# Side-chain swaps in an antibody Fv against a bacterial ROF protein

The target was a bacterial protein of the modulator of Rho-dependent transcription termination (ROF) superfamily.

Target sequence: MLDCDKHDYIEIVCLYRYPLLLTLHNGDMLSGTAIDTRYNATRQECLVLQQQSTQQLLPLSQIRQLKVTVDNPHLQQLIF

Starting Fv, numbered sequentially along each chain: VH: QITLKESGPTLVKPTQTLTLTCTFSGFSSSDSSPSASWIRQPPGKALEWLASIDRFSVKYYNPSLKSRLTVTKDTSKNQVVLTMTNMDPVDTATYYCARIHGGGLGYWGQGTLVTVSS VL: DIQMTQSPSSLSTSVGDRVTITCRASQDIMSFLAWYQQKPGKAPKLLIYDADKLQSGVASRFSGSGSGTDFTFTISSLQPEDVATYFCQQLFTFEGTFGQGTKLEIK

In silico complex, binder last:
Amino acid sequence: MLDCDKHDYIEIVCLYRYPLLLTLHNGDMLSGTAIDTRYNATRQECLVLQQQSTQQLLPLSQIRQLKVTVDNPHLQQLIF
Amino acid sequence: QITLKESGPTLVKPTQTLTLTCTFSGFSSSDSSPSASWIRQPPGKALEWLASIDRFSVKYYNPSLKSRLTVTKDTSKNQVVLTMTNMDPVDTATYYCARIHGGGLGYWGQGTLVTVSS
Amino acid sequence: DIQMTQSPSSLSTSVGDRVTITCRASQDIMSFLAWYQQKPGKAPKLLIYDADKLQSGVASRFSGSGSGTDFTFTISSLQPEDVATYFCQQLFTFEGTFGQGTKLEIK
Repeated sequence: MLDCDKHDYIEIVCLYRYPLLLTLHNGDMLSGTAIDTRYNATRQECLVLQQQSTQQLLPLSQIRQLKVTVDNPHLQQLIF
Repeated sequence: QITLKESGPTLVKPTQTLTLTCTFSGFSSSDSSPSASWIRQPPGKALEWLASIDRFSVKYYNPSLKSRLTVTKDTSKNQVVLTMTNMDPVDTATYYCARIHGGGLGYWGQGTLVTVSS
Repeated sequence: DIQMTQSPSSLSTSVGDRVTITCRASQDIMSFLAWYQQKPGKAPKLLIYDADKLQSGVASRFSGSGSGTDFTFTISSLQPEDVATYFCQQLFTFEGTFGQGTKLEIK
């Protein structure tokens, strides 16, 4: 259940290609650059995360916290 | 409850390859791809990060040791494996596996002392 | 790579004293810093994350502060069971660099 403000911030990090440090609900962490949002094969909205030379689809529903690792005028973190 | 346990040899001769296994237990069946970090600590010295592997199997290595390290994951066994080549007596240390949780390394194994000597 | 410089390297004080340990990062790491306690023969225990947030189950006499490059860890009133080595760690990158540690002893 992602509200409008949180969805807008997801669009911002993708637009500006912000580097992210993500914490998932299961306690995992991921590092990567936001590229886009896409739906996966099961119709879940996902973040397209660039990691080194590969891209990964991460369902937004699995994200607990998103931290932006560069100074920017929009946000430092988002709690889902 | 997530628990971590290191296993592998405790004595290694110089030039040999060390292989350590971290076995995870207690996480939900839906989380079949655990992340992990390997850290070592020579007796009486600072902690040194060695390598990490994330849920997508993206690997990160300490640049000063990168040529000697390999980290892999076997999700069917809930294991993460560290291999370190060309061991030397200066590599004598306690080796830990750990997992990031709650903004830091919240879960640690008990550690295993690896002694490198002739 | 990010280097973490921790000071002092050792510290000897009395029960009830305020203890302060500092950590300096070689570059801006925002607030992505953790503090650990390690007793002899044991794995480190996470005390503080995100520079100033207390881990669940950790005594309130422990605290952290700082952002950017300069960070401080405080024990407000030293207890006998706090004898340990304390480490900081940057978590700005997955490389997770540790400070050199501070050995804390009681006089």

Every structure and every effect on binding described here came from computation rather than experiment.

## Candidate 1: VH serine 33 to arginine and VH arginine 99 to glutamate

This pair of swaps was predicted to be strongly deleterious. In the starting design, VH Ser33 had no consistent contact with the target, whereas VH Arg99 formed a salt bridge with target Asp28. The candidate could not be placed reliably, so its contacts were unknown. Replacing that bridge with two negative charges was a plausible cause, although the new arginine may also have contributed.

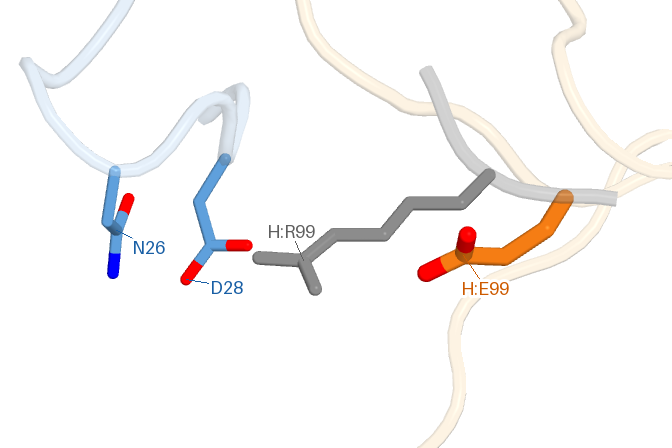
VH arginine 99 to glutamate near target Asn26 and Asp28, with the old side chain in gray, the new one in orange and target residues in blue. Each close-up shows one of several predicted models, with close polar atoms joined by dashes; only those that persist from model to model count as bonds in the text.

## Candidate 2: VL aspartate 50 to glycine

With this swap, the Fv was predicted to bind worse than the starting design. VL Asp50 had formed a salt bridge with target Lys67, and glycine, lacking a side chain, made no lasting contact. Because nothing else was swapped, the result suggested that a negative charge beside this lysine was useful.

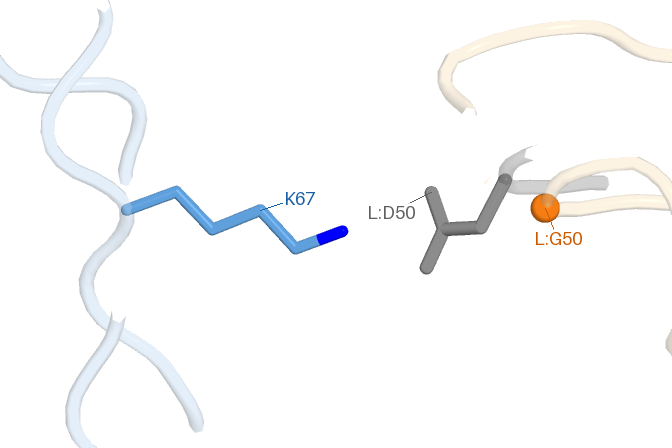
VL aspartate 50 to glycine, shown with target Lys67.

## Candidate 3: VH aspartate 54 to asparagine and VH tyrosine 60 to aspartate

This candidate was expected to be a much weaker binder than the starting design. VH Asp54 had rested against target Leu30 and hydrogen-bonded to target Gln51, while VH Tyr60 only grazed target Ser31, Gln51 and Gln52. No dependable model of the new complex emerged. Both swaps altered charge, and the second also removed an aromatic ring, but their effects could not be separated.

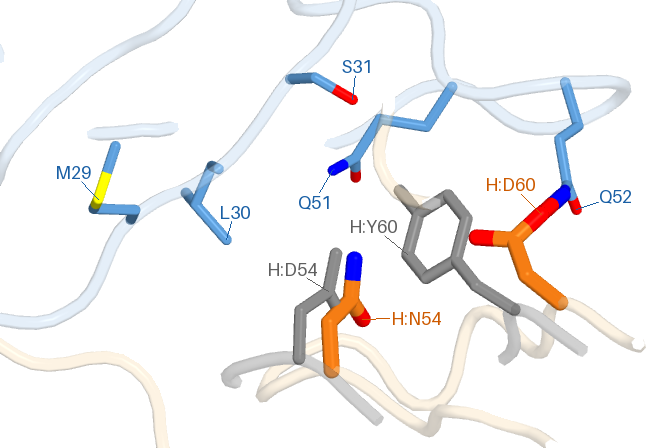
VH aspartate 54 to asparagine and tyrosine 60 to aspartate, with target Leu30, Ser31, Gln51 and Gln52.

## Candidate 4: VH aspartate 31 to histidine and VH phenylalanine 56 to isoleucine

Together, these swaps were computed to be highly unfavorable. VH Asp31 had touched and hydrogen-bonded to target Asn26, and the ring of VH Phe56 had lain against target Leu30 and Gln56. A branched isoleucine might cover that surface less well than a flat ring, and histidine might not keep the hydrogen bond. The candidate's placement was too uncertain to check either idea.

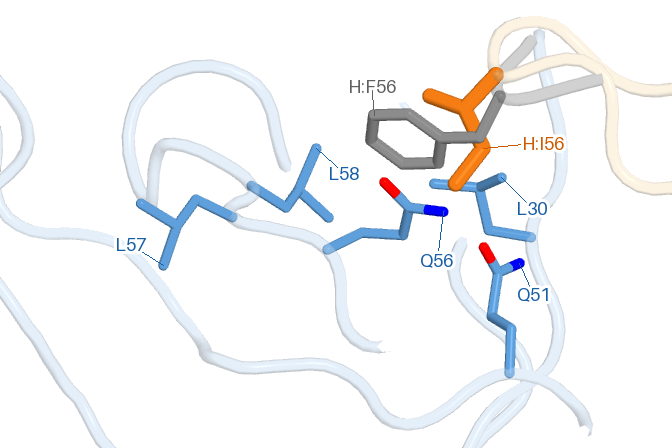
VH phenylalanine 56 to isoleucine, overlaid on the earlier design's pose near target Leu30, Gln56 and Leu58.

## Candidate 5: VL phenylalanine 92 to tyrosine

The swap was predicted to be neutral. Both rings sat against target Thr69, and tyrosine added a hydrogen bond to that residue's backbone. A polar group must give up bonds to water when it enters an interface, which may explain the lack of a net gain. The starting design remained the best so far.

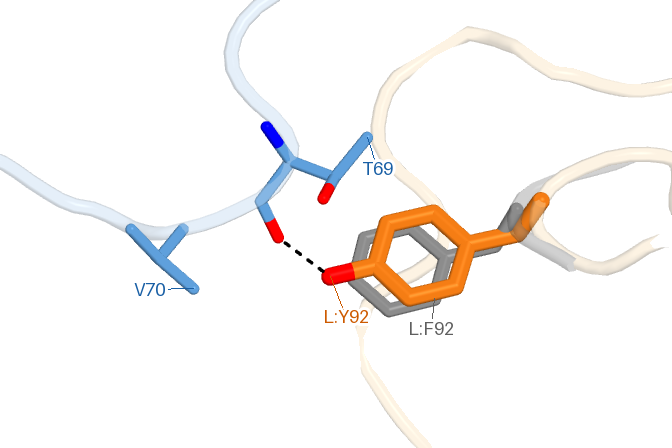
VL phenylalanine 92 to tyrosine beside target Thr69 and Val70.

## Candidate 6: VH aspartate 31 to isoleucine and VH arginine 55 to glutamate

A weaker binder was expected from this combination, and it was not kept. VH Ile31 lost the contact and hydrogen bond that aspartate had made with target Asn26. VH Arg55 had lain against target Leu24 and Leu30 and hydrogen-bonded to target Gln62, whereas glutamate brought a negative charge close to target Asp28. Both lost contacts and repulsion could have mattered.

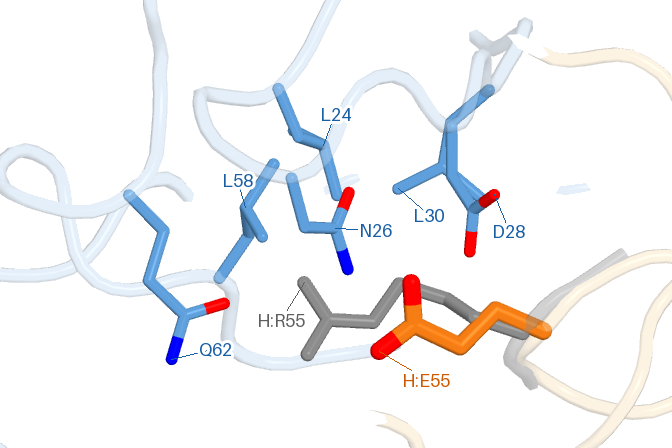
VH arginine 55 to glutamate among target Leu24, Asp28, Leu30 and Gln62.

## Candidate 7: VH arginine 55 to leucine and VL serine 31 to aspartate

This candidate was predicted to bind better and became the best design so far. VH Leu55 gave up arginine's contacts with target Leu24 and Gln62 but stayed against target Leu30, a natural hydrophobic partner. VL Ser31 had made no persistent contact, while the new aspartate formed a salt bridge with target Lys67.

Elsewhere, VH His101 gained contact with target Gly27 and a hydrogen bond to the backbone of target Asn26, and VL Phe94 reached target Leu21. Neither swap could be credited alone, and both were carried forward.

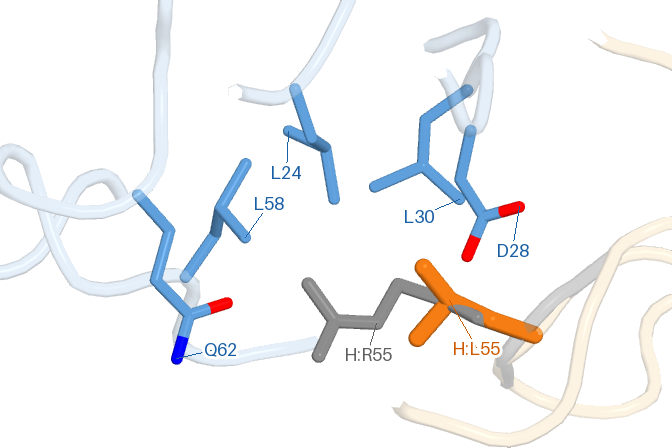
VH arginine 55 to leucine among target Leu24, Asp28, Leu30 and Gln62.

## Candidate 8: VH lysine 59 to threonine and VH glycine 103 to tyrosine

Relative to candidate 7, the pair was predicted to be deleterious. VH Thr59 preserved the backbone hydrogen bond with target Gln52. VH Gly103 had only brushed target Met29, whereas tyrosine leaned on and hydrogen-bonded to target Arg64.

VH Ser35 also gained a hydrogen bond to target Asp28, but VH His101 lost its bond to target Asn26, and VL Phe94 lost contact with target Leu21. Accommodating the ring may have disturbed the fit, though the loss of lysine could also have played a part.

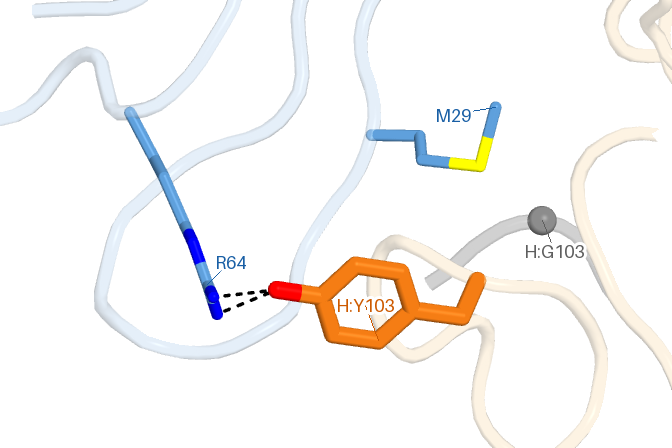
VH glycine 103 to tyrosine, with target Met29 and Arg64.

## Candidate 9: VH valine 58 to asparagine and VH glycine 103 to methionine

Binding was predicted to be far worse than for candidate 7. VH Val58 had nestled against target Gln51 and Gln52, and VH Gly103 had lain just within reach of target Met29. The new complex could not be modelled with confidence. Crowding at VH position 103 would fit both this result and the previous one, but so would harm from the accompanying swaps.

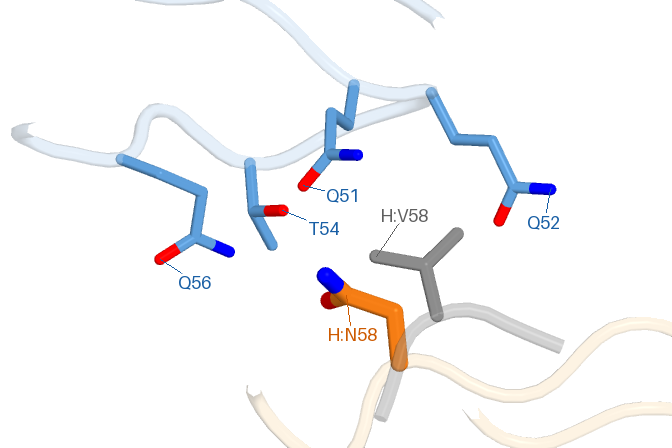
VH valine 58 to asparagine, overlaid on the earlier design's pose near target Gln51 and Gln52.

## Candidate 10: VL phenylalanine 32 to valine

This swap was computed to be favorable and joined those of candidate 7 in the best design so far. VL Phe32 had contacted target Leu21, Lys67 and Thr69, while valine touched only Leu21. Nearby, VL Met30 moved from target Thr69 to Lys67. The smaller side chain may have let its neighbors settle better around the lysine, although the contacts alone did not establish why it helped.

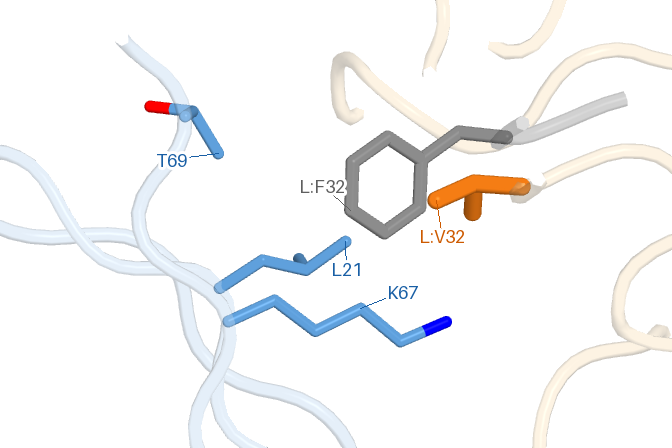
VL phenylalanine 32 to valine beside target Leu21, Lys67 and Thr69.

## Candidate 11: VH glycine 102 to phenylalanine and VL methionine 30 to isoleucine

Predicted binding was essentially unchanged from candidate 10, so neither swap was retained. VH Phe102 kept the backbone-to-backbone hydrogen bond with target Gly27 and added packing against target Thr23, Asn26, Gly27 and Arg64. VL Ile30 touched target Gln76, where methionine had touched target Lys67. The swaps may have offset each other, or each may have mattered little.

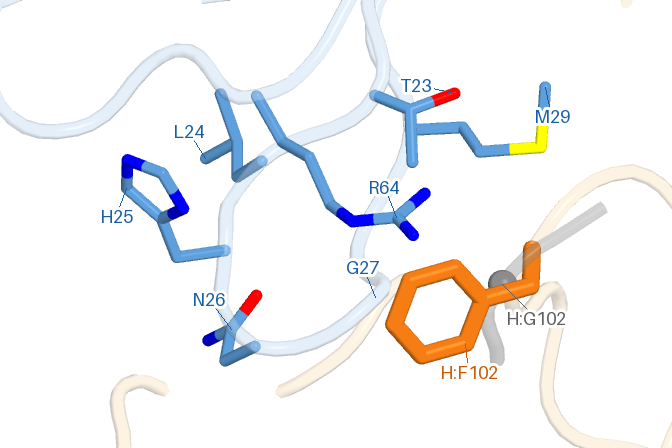
VH glycine 102 to phenylalanine, with target Thr23, Asn26, Gly27 and Arg64.

## Candidate 12: VH aspartate 54 to serine and VH histidine 101 to tyrosine

These swaps were expected to give a much weaker binder than candidate 10. The shorter VH Ser54 only skimmed target Leu30 and Gln51, losing aspartate's packing and hydrogen bond. VH Tyr101 kept histidine's contact with target Gly27 and added target Asn26, while VH Leu55 lost contact with target Asp28. The losses around VH position 54 offered the likelier explanation, but the tyrosine could not be ruled out.

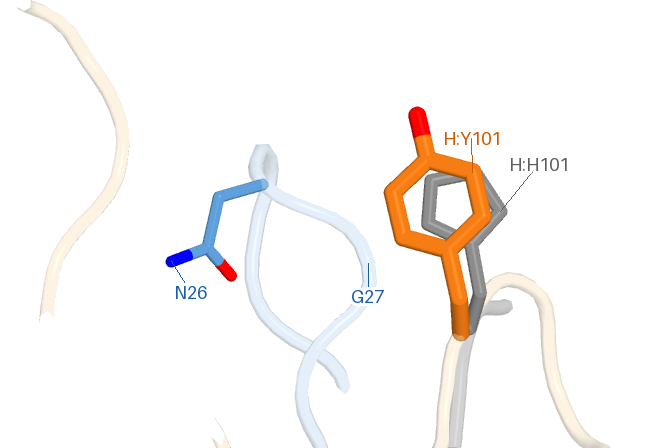
VH histidine 101 to tyrosine beside target Asn26 and Gly27.

## Candidate 13: VH leucine 55 to isoleucine and VL phenylalanine 94 to methionine

The pair was predicted to be beneficial, and this candidate replaced candidate 10 as the best design so far. VH Ile55 contacted target Asp28 and Leu30, just as leucine had. VL Phe94 had spanned target Leu21, Met29, Leu30 and Ser31, whereas methionine retained only Ser31. These contacts did not explain the gain, which could have come from either swap or both.

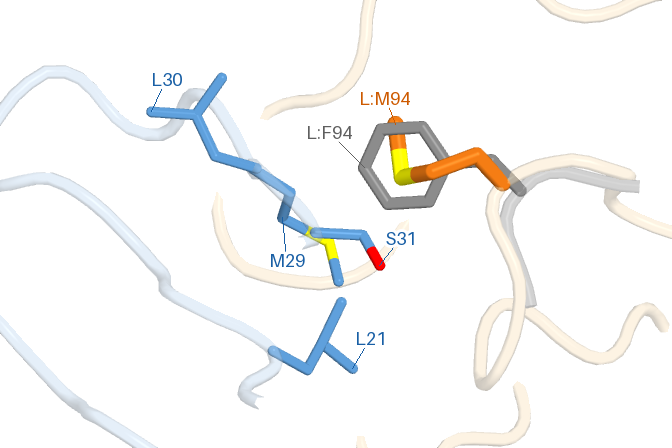
VL phenylalanine 94 to methionine, with target Leu21, Met29, Leu30 and Ser31.

## Candidate 14: VL valine 32 to tyrosine and VL leucine 91 to phenylalanine

Against candidate 13, this combination was computed to be unfavorable. VL Tyr32 lay against target Lys67 instead of Leu21. VL Leu91 had grazed target Leu21 and Met29, and phenylalanine grazed only the former.

VL Asp31 lost its salt bridge to target Lys67, and VL Met30 shifted from that lysine to target Val68, Thr69 and Val70. Read alongside candidate 10, this suggested that a ring at VL position 32 interfered with its neighbors, though the tyrosine was not tested alone.

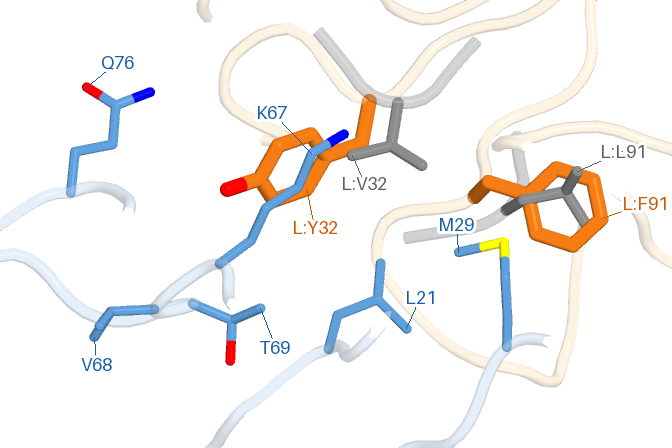
VL valine 32 to tyrosine and leucine 91 to phenylalanine, with target Leu21, Met29, Lys67 and Thr69.

## Candidate 15: VH serine 35 to aspartate and VH aspartate 54 to proline

The resulting Fv was predicted to bind far worse than candidate 13. VH Ser35 had hydrogen-bonded to target Asp28, and VH Asp54 had engaged target Leu30 and Gln51. No trustworthy arrangement of the complex was found. The new aspartate might have repelled target Asp28, while proline, which has no polar side chain, might also have distorted the VH loop.

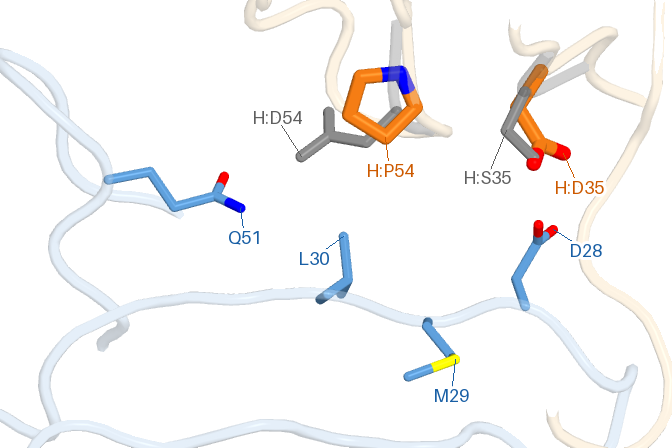
VH serine 35 to aspartate and aspartate 54 to proline, overlaid on the earlier design's pose near target Asp28, Leu30 and Gln51.

## The final design

Candidate 13 was the best overall and was predicted to bind far better than the starting design, with a confidently modelled interface. It differed from the start by VH arginine 55 to isoleucine, VL serine 31 to aspartate, VL phenylalanine 32 to valine and VL phenylalanine 94 to methionine.

Final sequence: VH: QITLKESGPTLVKPTQTLTLTCTFSGFSSSDSSPSASWIRQPPGKALEWLASIDIFSVKYYNPSLKSRLTVTKDTSKNQVVLTMTNMDPVDTATYYCARIHGGGLGYWGQGTLVTVSS VL: DIQMTQSPSSLSTSVGDRVTITCRASQDIMDVLAWYQQKPGKAPKLLIYDADKLQSGVASRFSGSGSGTDFTFTISSLQPEDVATYFCQQLFTMEGTFGQGTKLEIK

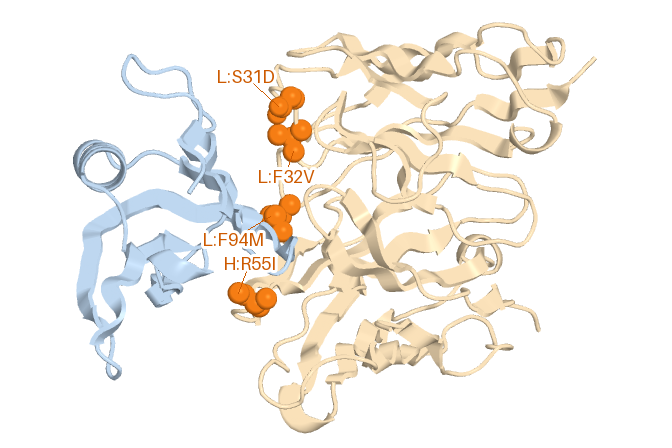
The final complex, with the target in pale blue, the binder in pale orange and side chains that differ from the start as orange spheres.

## What this target wants from a binder

The predictions favored complementary charges at two sites. Target Lys67 paired with VL Asp31 and Asp50, with VL Met30 alongside and a small hydrophobic VL Val32 against target Leu21. Target Asp28 paired with VH Arg99 and hydrogen-bonded to the small, neutral VH Ser35.

Around target Leu30, the favored design combined VH Asp54, which also bonded to target Gln51, with aliphatic VH Ile55 and aromatic VH Phe56. Further packing came from VH Val58 on target Gln51 and Gln52, VH Ile100 on target Met29, and VL Met94 on target Ser31. Either phenylalanine or tyrosine served at VL position 92, against target Thr69. Hydrogen bonds involving the backbone linked VH Lys59, His101 and Gly102 to target Gln52, Asn26 and Gly27, respectively.

The predictions disfavored removing VL Asp50 or having an aromatic ring at VL position 32. On the less certain evidence of paired swaps, they also disfavored acids near target Asp28, replacements for VH Asp54 and bulk at VH position 103. Extra contacts alone did not ensure better predicted binding, and matching charges while leaving neighbors room appeared to matter more.